# Fitting a minibinder to the loops of orotidine 5'-phosphate decarboxylase

How do you grip a surface made mostly of loops, where charged side chains, backbone polar groups and greasy patches lie side by side? Covering the greasy parts pays, but any polar group stripped of water needs a new partner. That is the problem posed by this site on a fungal orotidine 5'-phosphate decarboxylase.

Here is the target: MSSITLQSYASRAAKQPNPAAKALLECMERKQTNLCVSIDVTNKQDLLDVCEAVGRNVCLVKTHIDIVEDFDMDLVHQLTQLSEKHDFLIFEDRKFADIGNTVSLQYSAGVHKIASWSHITNAHLVPGPSVISGLAKVGQPLGRGLLLLAEMSSEGALTKGDYTQACVDEAHKDTTGFVCGFIAMSRVDERERANTHRDLLILTPGVGLDVKGDGLGQQYRTPDQVIRESGCDVIIVGRGIYGALTTEEGKADKKAAFAKVSEQGERYKTAGWDAYLKRIGQK

And here is our starting minibinder, 89 residues long: GLMEVLLREAKRAGWTAEERRVLRSYELDFNTALVYIVLVHLRRRGGKIPQAAIQRFVSTANRAHLDPGLSAAEKERLLERAASDFAAS

Folding the sequences together gives this model.
Amino acid sequence: MSSITLQSYASRAAKQPNPAAKALLECMERKQTNLCVSIDVTNKQDLLDVCEAVGRNVCLVKTHIDIVEDFDMDLVHQLTQLSEKHDFLIFEDRKFADIGNTVSLQYSAGVHKIASWSHITNAHLVPGPSVISGLAKVGQPLGRGLLLLAEMSSEGALTKGDYTQACVDEAHKDTTGFVCGFIAMSRVDERERANTHRDLLILTPGVGLDVKGDGLGQQYRTPDQVIRESGCDVIIVGRGIYGALTTEEGKADKKAAFAKVSEQGERYKTAGWDAYLKRIGQK
Amino acid sequence: GLMEVLLREAKRAGWTAEERRVLRSYELDFNTALVYIVLVHLRRRGGKIPQAAIQRFVSTANRAHLDPGLSAAEKERLLERAASDFAAS
Repeated sequence: MSSITLQSYASRAAKQPNPAAKALLECMERKQTNLCVSIDVTNKQDLLDVCEAVGRNVCLVKTHIDIVEDFDMDLVHQLTQLSEKHDFLIFEDRKFADIGNTVSLQYSAGVHKIASWSHITNAHLVPGPSVISGLAKVGQPLGRGLLLLAEMSSEGALTKGDYTQACVDEAHKDTTGFVCGFIAMSRVDERERANTHRDLLILTPGVGLDVKGDGLGQQYRTPDQVIRESGCDVIIVGRGIYGALTTEEGKADKKAAFAKVSEQGERYKTAGWDAYLKRIGQK
Repeated sequence: GLMEVLLREAKRAGWTAEERRVLRSYELDFNTALVYIVLVHLRRRGGKIPQAAIQRFVSTANRAHLDPGLSAAEKERLLERAASDFAAS
């Protein structure tokens, strides 16, 4: 039986109905990267500088835009320019958890105007499946994609089992074409995909090369464990890439810190891509 | 603030120290804190909480969090009532 994990990203892109997921898969193959950098900084210039330092190595930049203390629409303009310059997509980690007109307004309006610039965003399913239709009203006409938060990486998280299965079921039932995947720790939908033939992406946090865990509930796995062994599509790496910027040493010598950030971007890109090539039998 | 309200209501509902510690760890991510609350109660109730009750809790809590027309005291009272009602459902 042909598992989705044995297909190339290019082959999957050719069949992908969601425009944002298709663009992401094409970008991954074009740039030979399955790396998403999660840039969880509080300063506009630091966000832009990390994008410049690692942009060539990533297919996706994950923002947490509401923690950026000096946010303005100029940040959005410059981020969009960097996305075009370096050929990466943008994923705002908003974790929507509301329904109806309220969630539509949260996505389209307010200070951040997320739908106007973010290719992909995510939501918790806990409010019920109408979170999907509320967001889709805004995002589907714009060619955006939605990820459901099916699993959390924190120690003690209660998202496994019945809740994860509910997320998988709703994503495979989605008739809007707006749901394009999951935040999850493994390919949680292989059985359902065999029945529905829908190709939904798995984006996976908690990935590291130099640490096994942080001792406070965060479990780290290698790119090989995530991509090759667990069948995930995109690795999400945060402090493993931008962390040099946040130390006292990095603040004192920004040039050296950004050189390290760039070096880490290359390490994770290489590890993630090598795992993918092994998975599909090309290395 | 609003996290202290959630922690107080969790204690009143008989949550363990570990469960409250995890809840506090979501202090900077209000939506994940709400999801965690729902999931803890679902686990304790064997999954037997009406979806309408979940929906009321999350929507009311989001209003307490995001509505600029509410004073801090009004936000705290609204959230306390929502959390208490949810625990009792």

Every complex we discuss is a computed model, and every binding outcome is a prediction drawn from such models. Each candidate makes substitutions in the template, meaning the best design so far, and is compared with it.

## Where helices 3 and 4 meet the loops

We begin with N31V, V40F and V58W together. Binder N31 hydrogen-bonds to the backbone of target K95 and, like binder V58, rests on target A97. Binder V40 only grazes target L158.

With these substitutions, the binder is predicted to hold the target far less firmly. No reliable arrangement of the complex emerges, so we cannot assign blame.

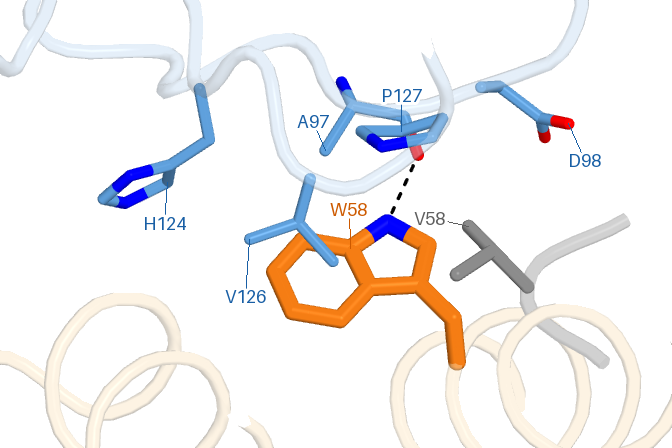
V58W near target A97, V126 and P127, with the old side chain gray, the new one orange and target residues blue. Throughout, dashed lines are the polar contacts of just the one model drawn; only those that persist from model to model count as bonds in the text.

L39V shortens a helix 3 leucine that lies against target L158, T159 and Y163. In terms of predicted binding, this is a step backward from the template. Valine keeps no lasting contact, probably because it cannot reach.

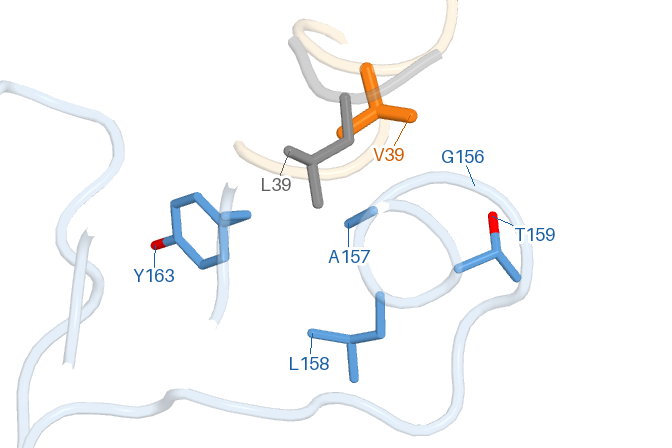
L39V near target L158, T159 and Y163.

Now take V58F alone, replacing the helix 4 valine that rests on target A97. This candidate is predicted to be a better binder, and it becomes the template. The ring spans target A97, V126 and P127, and that broader nonpolar contact seems to outweigh a lost hydrogen bond from binder S59 to target D98.

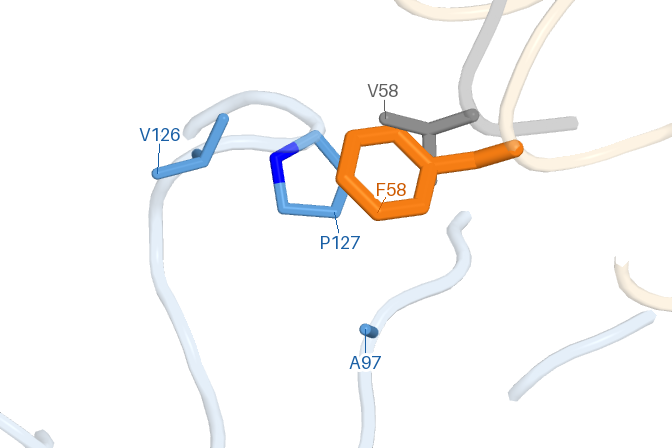
V58F near target A97, V126 and P127.

V35L enlarges a helix 3 valine seated against target H124 and V126. Think of it as a large downgrade to predicted binding. Leucine keeps those partners, but binder V38 leaves target V126, binder F58 leaves target P127, and binder N62 loses its hydrogen bond to the target's A97 backbone. The extra bulk may prop the surfaces apart.

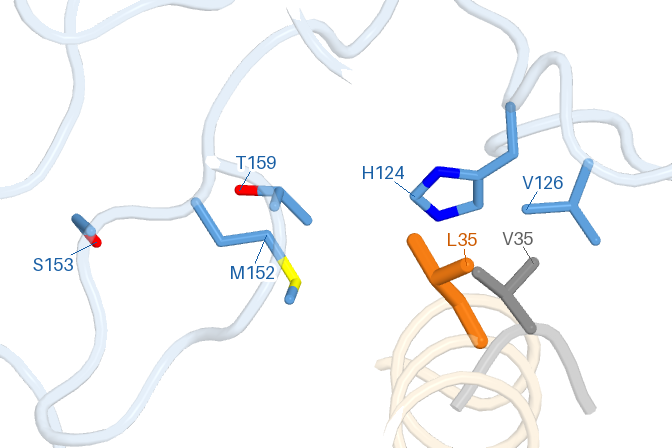
V35L near target H124, V126 and M152.

N62K puts lysine in place of that helix 4 asparagine, the partner of the target's A97 backbone. With it, the modelled binder holds on far less firmly. Lysine forms a salt bridge with target D98, but the backbone bond goes, as does binder L66's contact with target Q106. Apparently the charge pair cannot repay those losses.

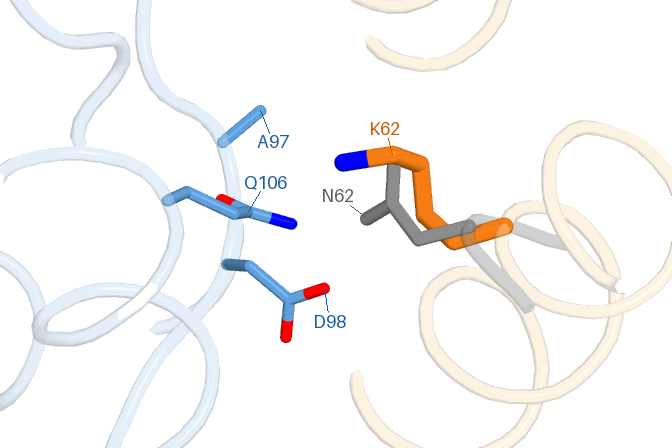
N62K near target A97, D98 and Q106.

## The binder's periphery and the target's A97 loop

Next come L42K and R43A in helix 3, with A87L in helix 5. Binder R43 brushes target G156, while the other two have no consistent contact.

In terms of predicted binding, the trio is an improvement, and all three enter the template. None of the new side chains settles against the target, so the contacts don't explain the gain, and no single substitution can claim it.

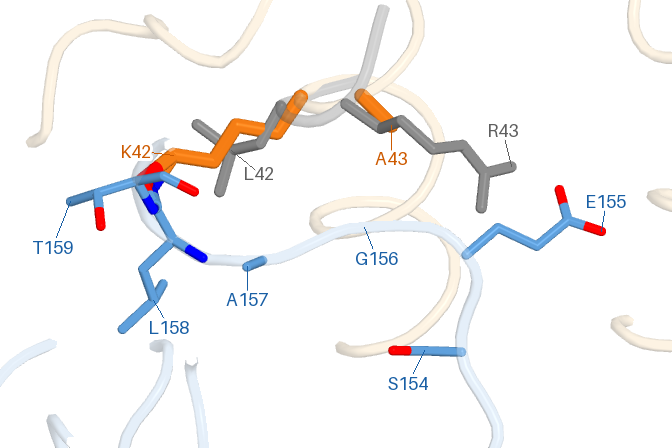
R43A and L42K near the target loop from S154 to T159.

In this template, binder N62 hydrogen-bonds to target D98 as well as to the target's A97 backbone. What about N62V? It is predicted to make a far worse binder. Valine merely skims target A97 and Q106, and its side chain cannot form hydrogen bonds, which probably accounts for the loss.

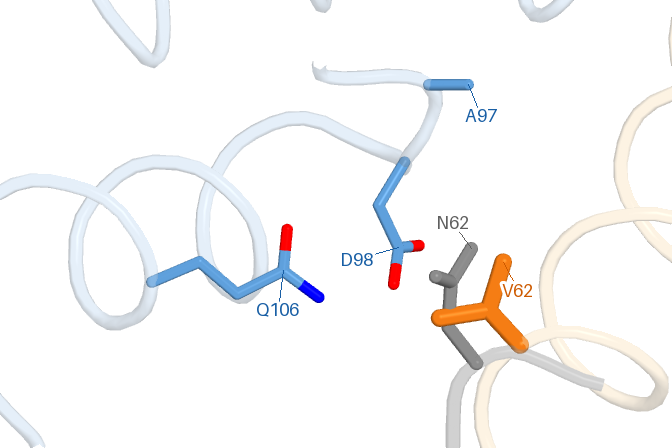
N62V near target A97, D98 and Q106.

E19Y changes a helix 2 glutamate with no regular partner on the target. Count it as a large predicted downgrade. Tyrosine meets target E155, and the binder shifts. Binder Y36 gains contact with target M152 and binder Q51 bonds to the target's V126 backbone, but binder N62 lets go of the target's A97 backbone. The repositioning seems to cost more than it brings.

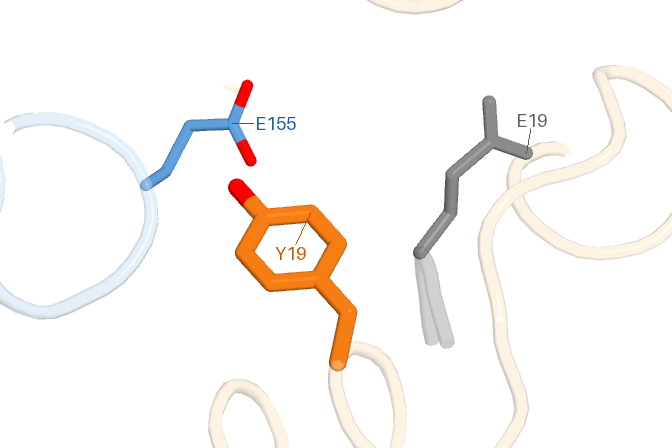
E19Y near target E155, with the old binder laid onto the new pose.

Now we combine Y36L, S59A and N62H. In the template, binder Y36 has no persistent contact, binder S59 grazes target D98, and binder N62 bonds to target D98 and the A97 backbone.

With this set, the binder is expected to hold the target less firmly. Histidine lies against target A97 and D98 and bonds to the latter, but misses the backbone. Binder A59 is out of contact, L36 brushes target M152 and T159, and binder V22 and L39 gain packing. The missing backbone bond is a plausible cause, though these substitutions cannot be separated.

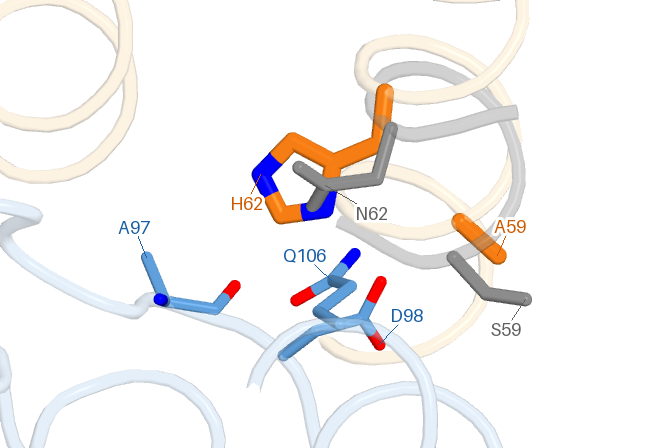
N62H and S59A near target A97, D98 and Q106.

## Along helix 4

Q51M replaces a glutamine that hydrogen-bonds to the backbone of target P127. For predicted binding, it is an improvement, and we carry it forward in the template. Methionine lies against target G128. Perhaps the old bond earned little in competition with water, so nonpolar contact serves better here.

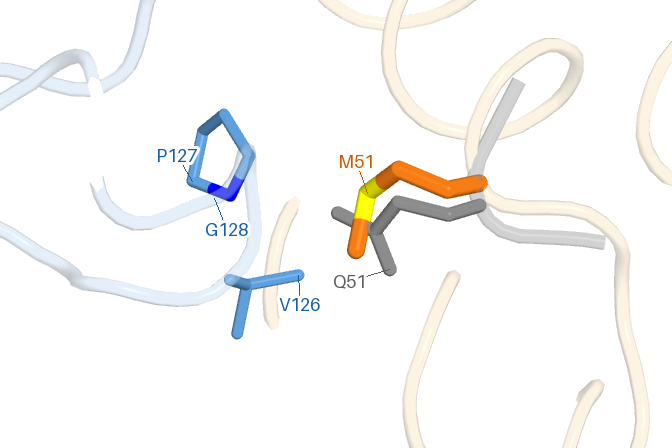
Q51M near target V126, P127 and G128.

F58Y adds a hydroxyl to the ring covering target A97, V126 and P127. The candidate is computed to be a far worse binder than the template. The ring keeps its partners, and binder N31 and M51 even gain contacts. However, binder Y26 loses its packing against target M152, and binder L28 and D29 lose their hydrogen bonds to target H64. Accommodating the hydroxyl may disturb the fit elsewhere.

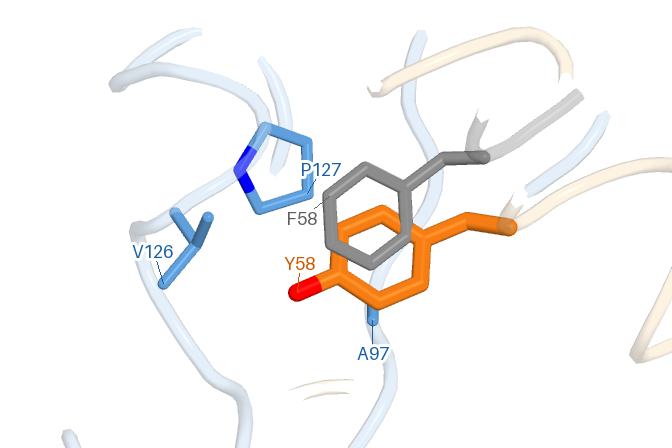
F58Y near target A97, V126 and P127.

N62G removes the side chain that bonds to the target's A97 backbone and now leans on target D98. Think of this as a large downgrade in modelled binding. Glycine makes no stable contact, binder L28 loses its bond to target H64, and binder L66 leaves target Q106. Glycine may loosen the helix, but the likelier common thread is that every replacement here forfeits the backbone bond.

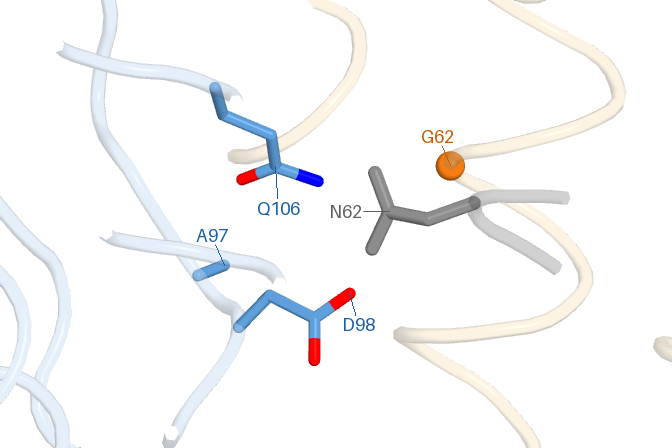
N62G near target A97, D98 and Q106.

## Around target M152 and V126

Y36F takes the hydroxyl off a helix 3 tyrosine that, in the current template, touches target M152. With it, the binder is predicted to hold about as firmly, and the template stays. Phenylalanine keeps the contact, suggesting that the hydroxyl adds little.

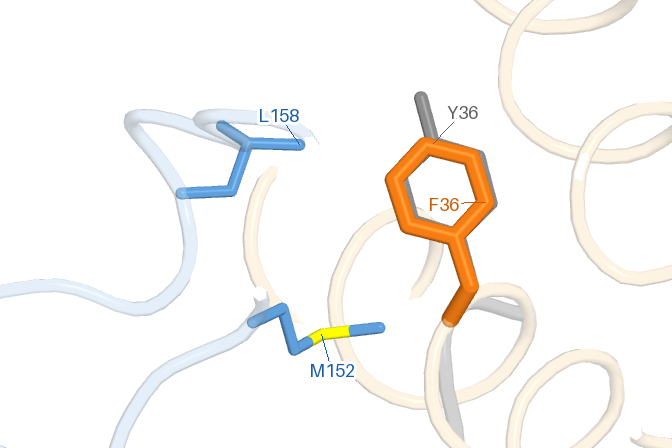
Y36F near target M152 and L158.

F58D exchanges the ring over target A97, V126 and P127 for a short acid. In predicted binding, that is a long step backward, and the binder finds no dependable placement. Presumably it suffers both from losing the ring and from bringing a charge to a nonpolar patch near target D98.

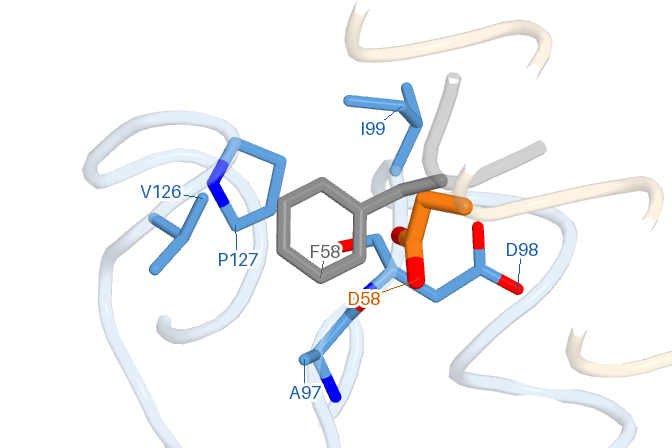
F58D near target A97, D98, V126 and P127.

T32D puts the same acid in helix 3, where threonine touches and hydrogen-bonds to target H124. This candidate is predicted to be about as good a binder as the template, which keeps its threonine. Aspartate preserves the hydrogen bond, touches target M152 and forms a salt bridge with target K95. Binder M51 gains contact with target P127, while binder N62 comes off target D98. The cost of dehydrating the charge may cancel the gains.

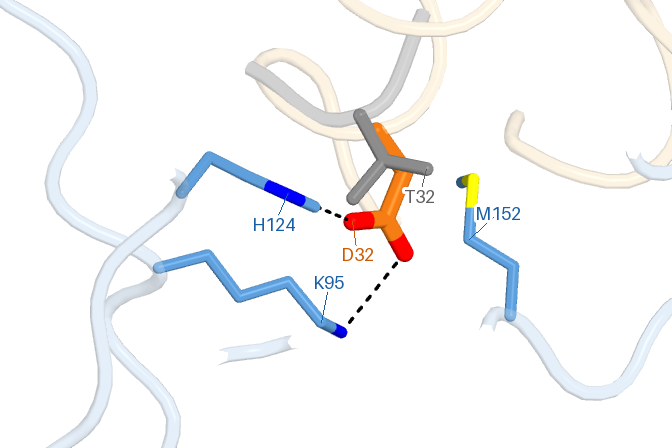
T32D near target K95, H124 and M152.

Consider Y26A, L28A and I54Y together. Binder Y26 lies against target M152 and S154, hydrogen-bonding to the serine. Binder L28 bonds through its backbone to target H64, and binder I54 touches target V126.

Think of the combination as a large predicted downgrade. Neither alanine holds a contact, while tyrosine bonds to the target's A97 backbone and covers target V126 and P127. The binder shifts, making new contacts but losing others, including the bond from its D29 to target H64. Lost anchoring and added bulk could both contribute.

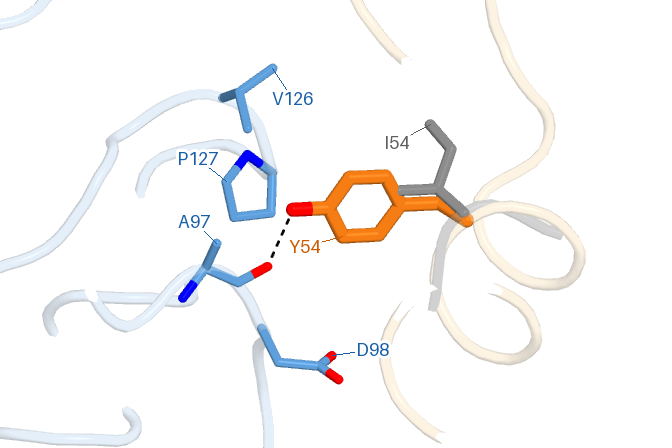
I54Y near target A97, V126 and P127, with the old binder laid onto the new pose.

## The whole interface

The best design carries V58F, L42K, R43A, A87L and Q51M. It is predicted to bind far better than the start, with a confidently modelled interface.

Its sequence is: GLMEVLLREAKRAGWTAEERRVLRSYELDFNTALVYIVLVHKARRGGKIPMAAIQRFFSTANRAHLDPGLSAAEKERLLERAASDFLAS

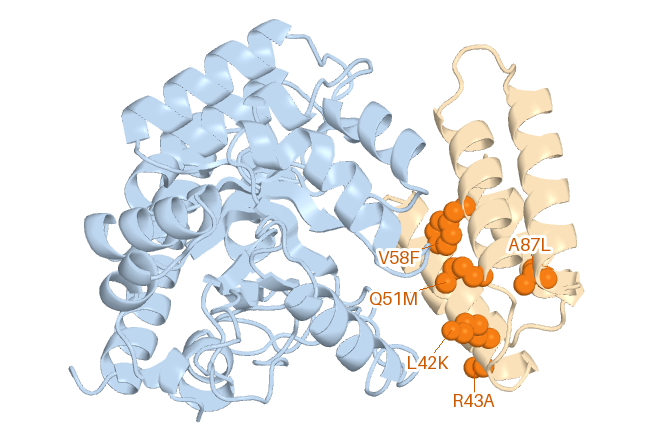
The final complex, with the target pale blue, the binder pale orange and side chains that differ from the start as orange spheres.

So what does this target want? The predictions favor phenylalanine at binder position 58, covering target A97, V126 and P127, and asparagine at binder position 62, bonding to the target's A97 backbone. They also favor a binder with compact valine at 35, leucine's reach at 39 and methionine at 51.

Around these, the model retains polar links from binder Y26 to target S154, from binder L28 and D29 to target H64, and from binder D29 and N31 to target K95, though none is tested alone. There is latitude in the binder at 36, for tyrosine or phenylalanine, and at 32, for threonine or aspartate bonding to target H124.

On the binder, the predictions argue against extra bulk at 35, a hydroxyl or an acid at 58, tyrosine at 19, and trading N62's backbone bond for a salt bridge. Judge each new contact by what the rest of the interface gives up to make it.